Target, a lipoprotein from Erwiniaceae: MKKIMLLFLLILASCGSGDKLQFNLPGDANITLNSICINAKSGEILSYYLLSSSVNQYKKPLSMEDDIQKFYPNMCVFSRFEKNESYTLIYILDQKKYRVEFRVDHEGNIIKKFR

Starting minibinder, 74 residues: MSRLVKEVAEEARRRYLAEGGNQSAKEVINDAADVLIDRIEELGLDVEPSDLSDLLYELRNRVKAFVAAAASNQ

The site lay across the target's strands, including Y48, L50, I90, I92 and R99, and the neighbouring loops. The binder met it mainly with helix 3, helped by helix 2. Nothing here was made or tested: all structures and binding effects were predictions. Each candidate was built on the best design so far, the working design, and its edits were kept only if it did better.

## Candidate 1

M1F with E41D was expected to leave the complex about as strong as before. The binder's first residue made no lasting contact in either form, and shortening E41 in helix 2 removed only a faint touch on target Y58 and K59. The pose shifted, trading one polar contact for another elsewhere.

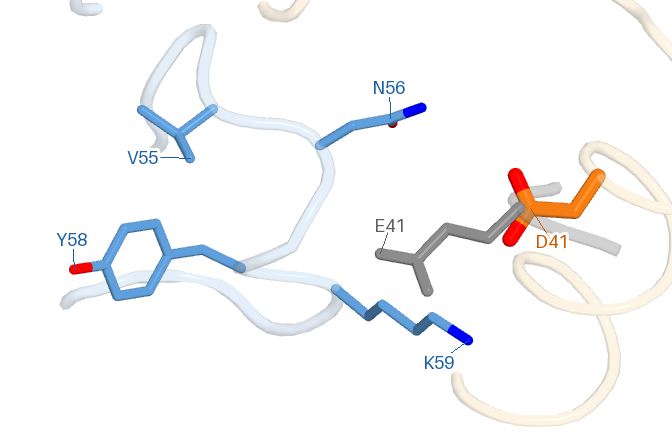
E41D beside target Y58 and K59, with the old side chain gray, the new one orange and target residues blue. The close-ups each come from a single predicted structure, whose polar contacts are dashed; the text goes by what most predictions agree on, which may be fewer bonds.

## Candidate 2

With S50V and L56M engineered into helix 3, the target was predicted to find an essentially unchanged partner. Valine replaced serine's hydrogen bonds to target R99 and E101 with packing against them and L21, perhaps an even trade. Methionine kept leucine's contact with target L50 but lost P61.

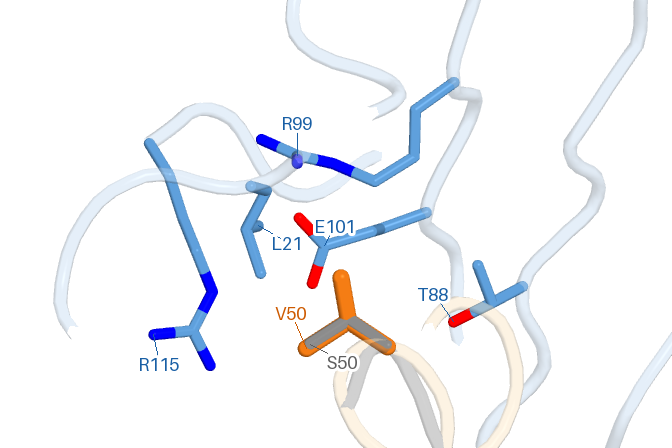
S50V near target L21, R99 and E101.

## Candidate 3

Once E41D and K64E were made, the modelled grip was looser than the working design's. Binder K64, in helix 3, had formed salt bridges with target D66 and D67, whereas glutamate put a negative charge beside D66. Since E41D had been tolerated in candidate 1, repulsion was the likelier cause.

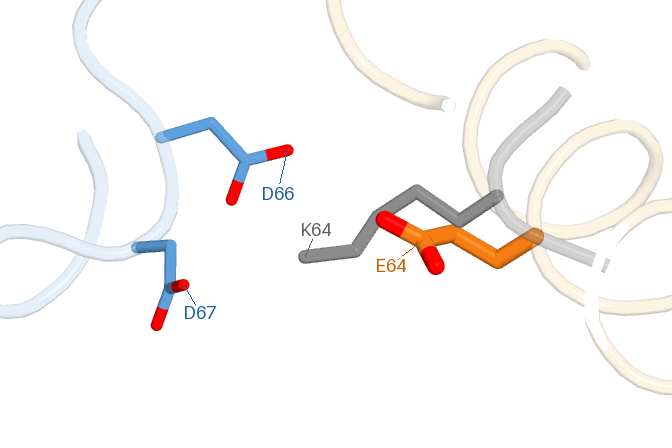
K64E facing target D66 and D67.

## Candidate 4

E41R with K64G was expected to leave binding roughly unchanged. Glycine gave up both salt bridges, while arginine gained a hydrogen bond to the backbone of target Y58. Either the two effects cancelled, or losing the lysine mattered less than reversing its charge.

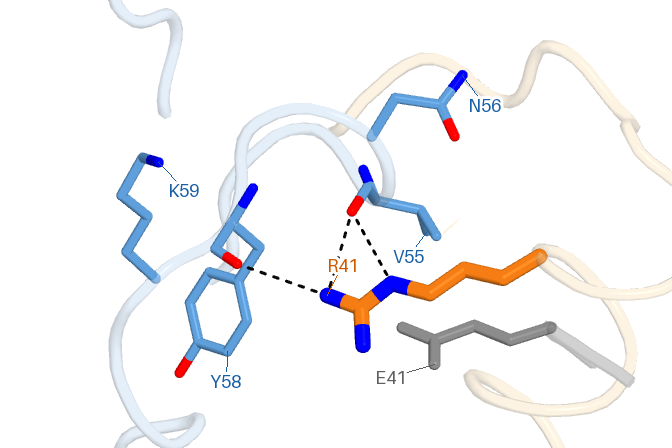
E41R beside target Y58 and K59.

## Candidate 5

Carrying Y57K and R60M, the binder was predicted to be a far looser partner, and could not be placed with confidence. In helix 3, Y57 had rested against target F23, Y48, I92 and K97, a largely nonpolar patch ill suited to a charged replacement. Binder R60 had paired with target D66, a salt bridge methionine cannot form.

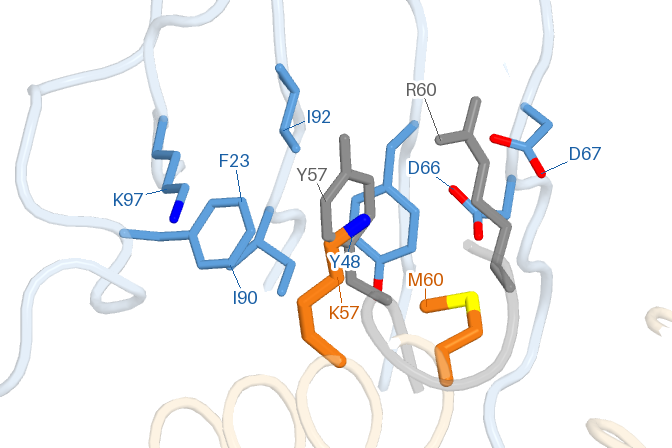
Y57K and R60M with target F23, Y48, D66 and I92.

## Candidate 6

After Y57S and A68G, the computed grip was much weaker, again without a reliable pose. Serine was probably too small to cover the tyrosine's patch. Binder A68 had no regular target contact, though glycine there could have destabilized the helix.

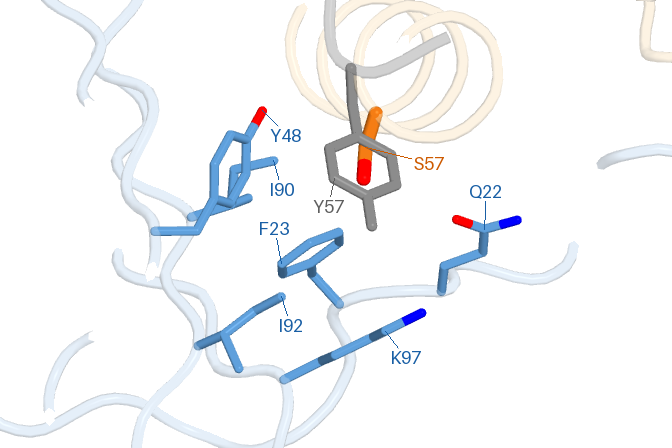
Y57S near target F23, Y48, I92 and K97.

## Candidate 7

E41K with Y57S was expected to weaken the complex greatly, and its pose was also uncertain. Binder E41 had only grazed the target, so the loss of the ring, shared with candidate 6, was the probable cause.

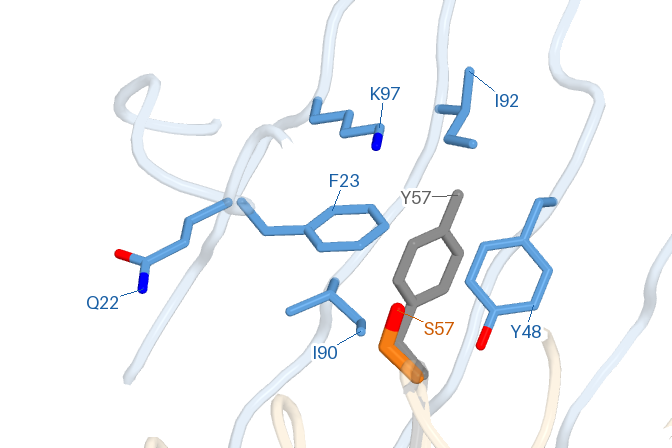
Y57S among target F23, Y48, I90 and I92.

## Candidate 8

With D34E and L56F built in, the target was predicted to find a far tighter partner. In helix 2, D34 had brushed target K60, and glutamate made no lasting contact. At position 56, leucine had touched target L50 and P61, while phenylalanine lay against K59 and P61.

The pose shifted: binder E41 gained a salt bridge to target K59, S50 met target Y58, and D51 met target L21, although binder K26 and S53 each lost a polar contact. The broader ring may have favored this seating, but neither edit was tried alone. Both entered the working design.

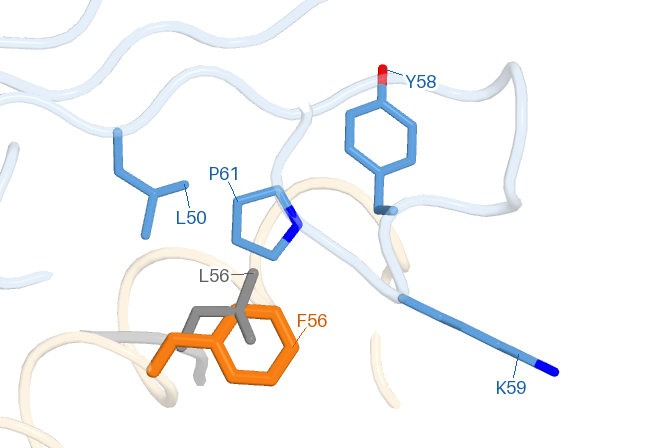
L56F among target L50, Y58, K59 and P61.

## Candidate 9

Once I37M and E41D were made in helix 2, the modelled grip was far looser. Both positions kept their contacts with target K59, so the local picture explained little. Elsewhere, binder S50, D51 and F56 lost the packing gained in candidate 8.

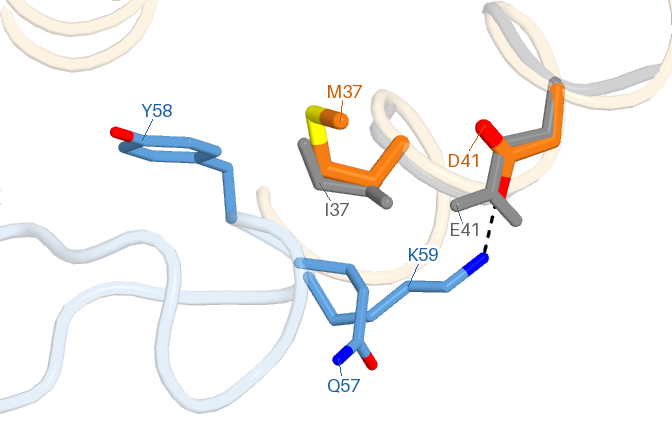
I37M and E41D near target Y58 and K59, with the old binder laid onto the new pose.

## Candidate 10

I37D with S50A was expected to weaken the complex sharply. Aspartate still touched target K59 but offered less nonpolar surface than isoleucine. Alanine lost serine's packing on target Y58 and its hydrogen bond to R115, which needs a polar partner. Either edit could have been responsible.

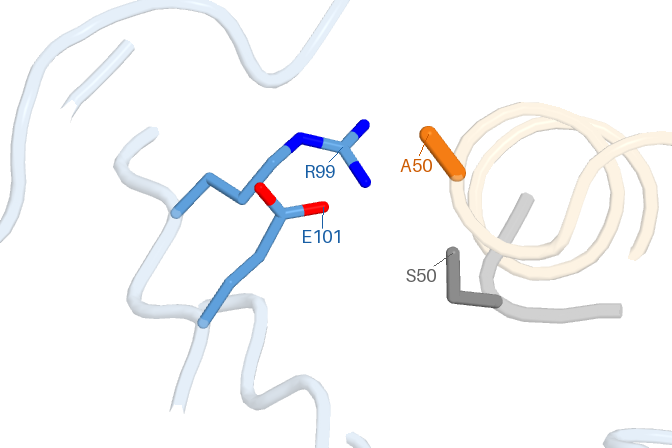
S50A near target R99 and E101, with the old binder laid onto the new pose.

## Candidate 11

S50M and F56Y made the binder a much looser partner in the prediction. Methionine kept target Y58 and reached E101, but lost the hydrogen bond to R115. Tyrosine touched target L50 and P61 and left K59, perhaps because its added hydroxyl altered how the ring sat.

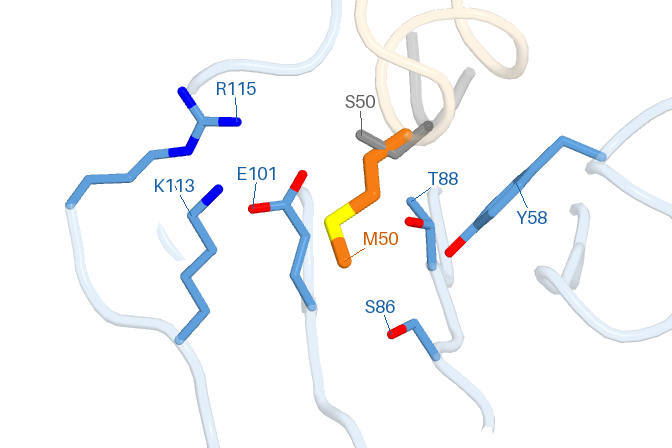
S50M among target Y58, E101 and R115.

## Candidate 12

With F56Y and Y57M in place, the computed grip was far weaker, and no dependable pose emerged. The binder's two rings had covered target K59 and P61 on one side and the F23 patch on the other. Flexible methionine was plausibly a poor substitute for a flat ring, though F56Y was also suspect.

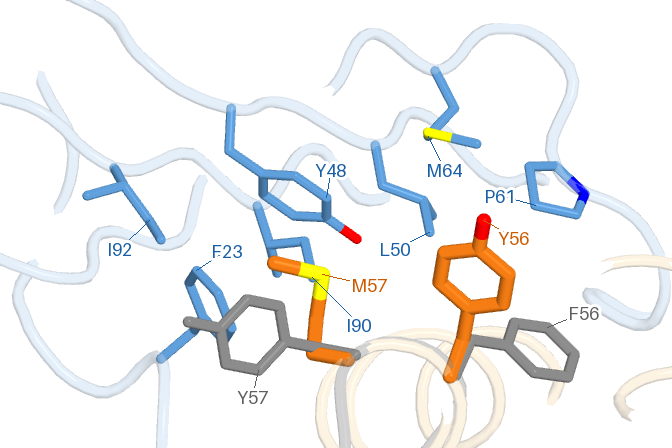
Y57M and F56Y near target F23, Y48 and P61, with the variant laid onto the earlier pose.

## Candidate 13

S50F with D51W was expected to weaken binding greatly. The new rings found packing, both on target L21 and the tryptophan also on D19 and K20. However, serine's hydrogen bond and aspartate's salt bridge to target R115 disappeared, suggesting that bulk could not replace polar partners there.

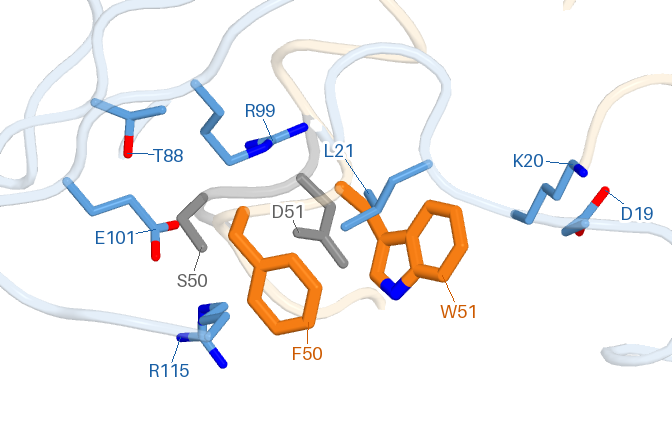
S50F and D51W near target D19, K20, L21 and R115.

## Candidate 14

Given E41Q and Y57F, the binder was predicted to be a far looser partner. Neutral glutamine gave up the salt bridge to target K59, while phenylalanine kept all of tyrosine's packing partners. The pose shifted, and binder S50, D51 and D54 lost contacts. The missing charge was a plausible cause, but the missing hydroxyl could not be excluded.

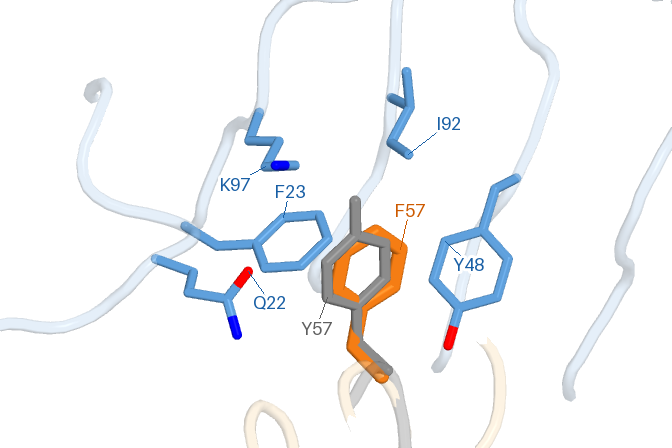
Y57F among target F23, Y48, I92 and K97, with the old binder laid onto the new pose.

## Candidate 15

Once P49I and E58F were made in helix 3, the modelled grip loosened. Isoleucine kept proline's contact with target Y58 and added S52 and S53, while phenylalanine replaced a hydrogen bond to target Q22 with packing. The pose moved, and lost contacts at binder S50, D51 and D54 may have outweighed the gains.

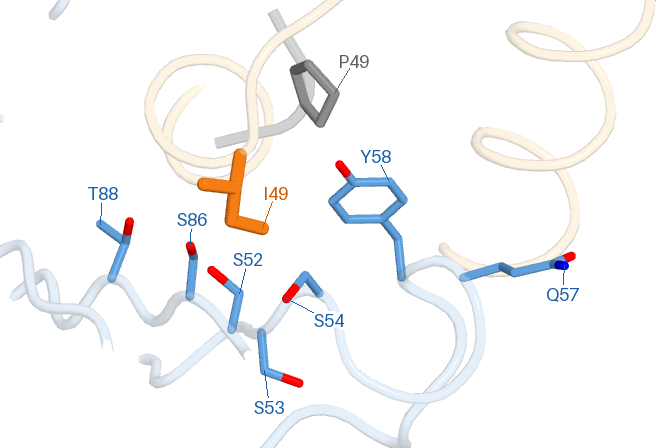
P49I beside target S52, S53 and Y58.

## Candidate 16

N30S with S53P was expected to strengthen the complex. Position 30, in helix 2, had no lasting target contact before or after. Early in helix 3, serine had touched target I90, and proline covered both I90 and L50. A compact nonpolar ring plausibly suited these side chains, though its effect was not isolated. Binder E58 lost its hydrogen bond to target Q22. Both edits joined the working design.

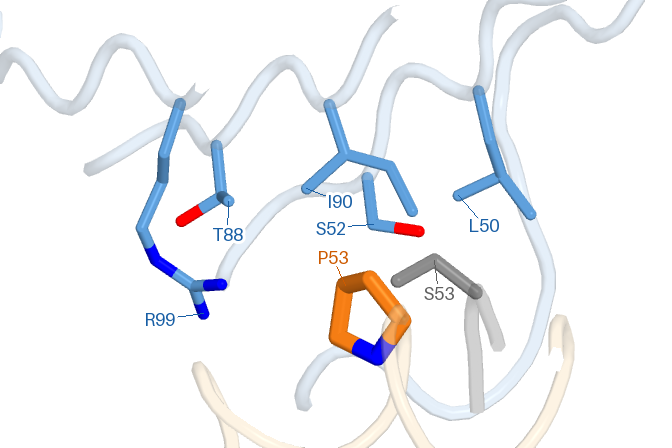
S53P against target L50 and I90.

## Candidate 17

With E41L and L52K engineered in, the target was predicted to find a looser partner. Lysine retained leucine's packing on target Y58 and added a hydrogen bond to the backbone of Q57. Leucine at binder position 41 lost the salt bridge to target K59, the more evident cost.

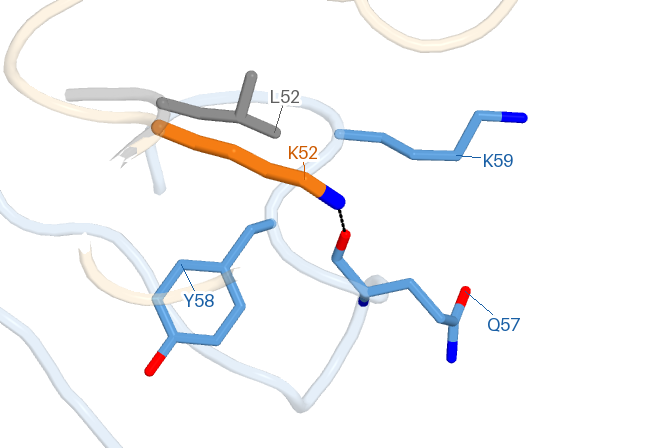
L52K near target Q57, Y58 and K59.

## Candidate 18

After P53A and Y57D, the computed grip was far weaker. Alanine kept target I90 but traded L50 for T88. Aspartate hydrogen-bonded to target Y48 and touched F23 and I90, but lost Q22, I92 and K97, and its charge probably suited the nonpolar patch poorly. The pose shifted, taking binder P49 and S50 off target Y58.

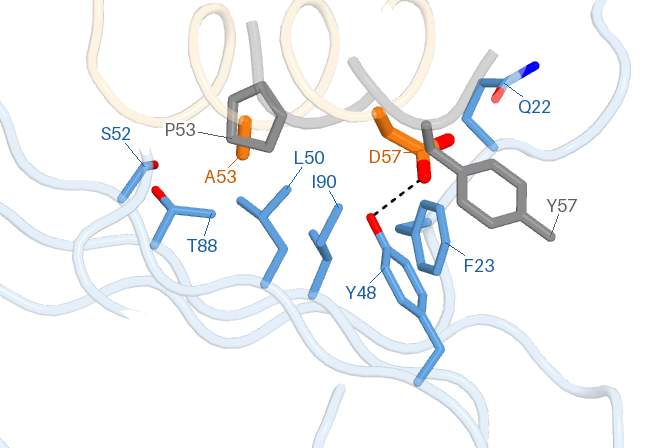
Y57D and P53A near target F23, Y48, L50 and I90.

## Candidate 19

R3Q with R60I was expected to weaken the complex. Position 3, in helix 1, stayed clear of the target. Binder R60 had formed salt bridges with target D66 and D67, and isoleucine's packing on target M64 apparently did not make up for them.

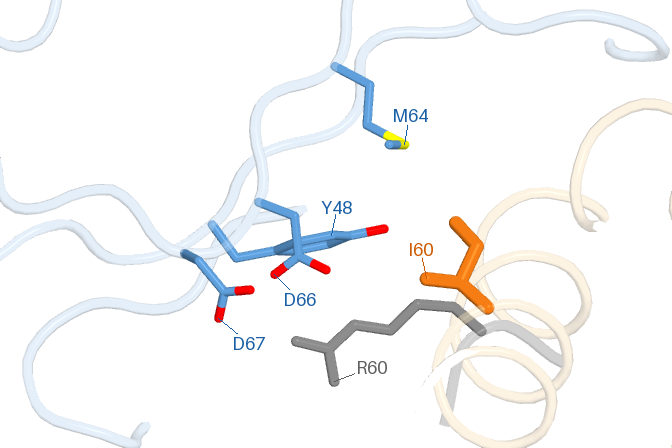
R60I near target M64, D66 and D67.

## Final design

The best overall was candidate 16, carrying N30S, D34E, S53P and L56F: MSRLVKEVAEEARRRYLAEGGNQSAKEVISDAAEVLIDRIEELGLDVEPSDLPDLFYELRNRVKAFVAAAASNQ

Its modelled interface was confident, and it was predicted to bind far more tightly than the starting design.

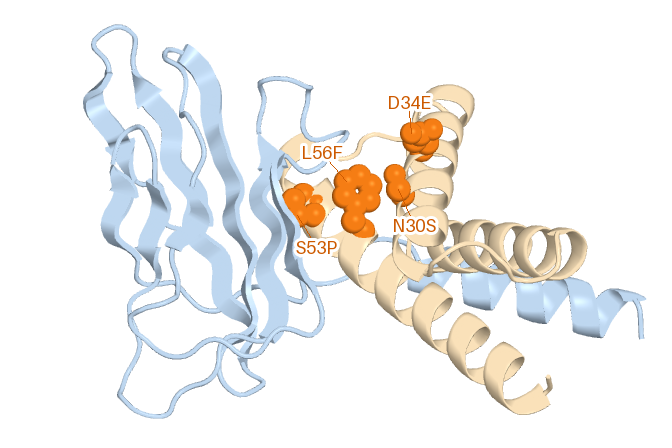
The whole final complex, with the target pale blue, the binder pale orange and side chains differing from the start as orange spheres.

## What the target wanted

The predictions favored a nonpolar and aromatic centre on helix 3: binder Y57 on target F23, Y48, I92 and K97, F56 on target K59 and P61, and P53 on target L50 and I90. Binder P49 and L52 added packing on target Y58.

Around that centre, they favored polar partners and complementary charges. Binder S50 hydrogen-bonded to target R115, while acidic D51 and D54 met target R99, with D51 also reaching R115. Basic R60 and K64 faced target D66 and D67. From helix 2, I37 packed on target K59 and E41 paired with its charge.

The predictions argued against replacing binder Y57, putting tyrosine at 56 or an acid at 64, and removing the charge at 60. Positions 41 and 50 tolerated change in the starting pose, but every later candidate that altered them fared worse. Because edits came in pairs, these preferences remained inferences.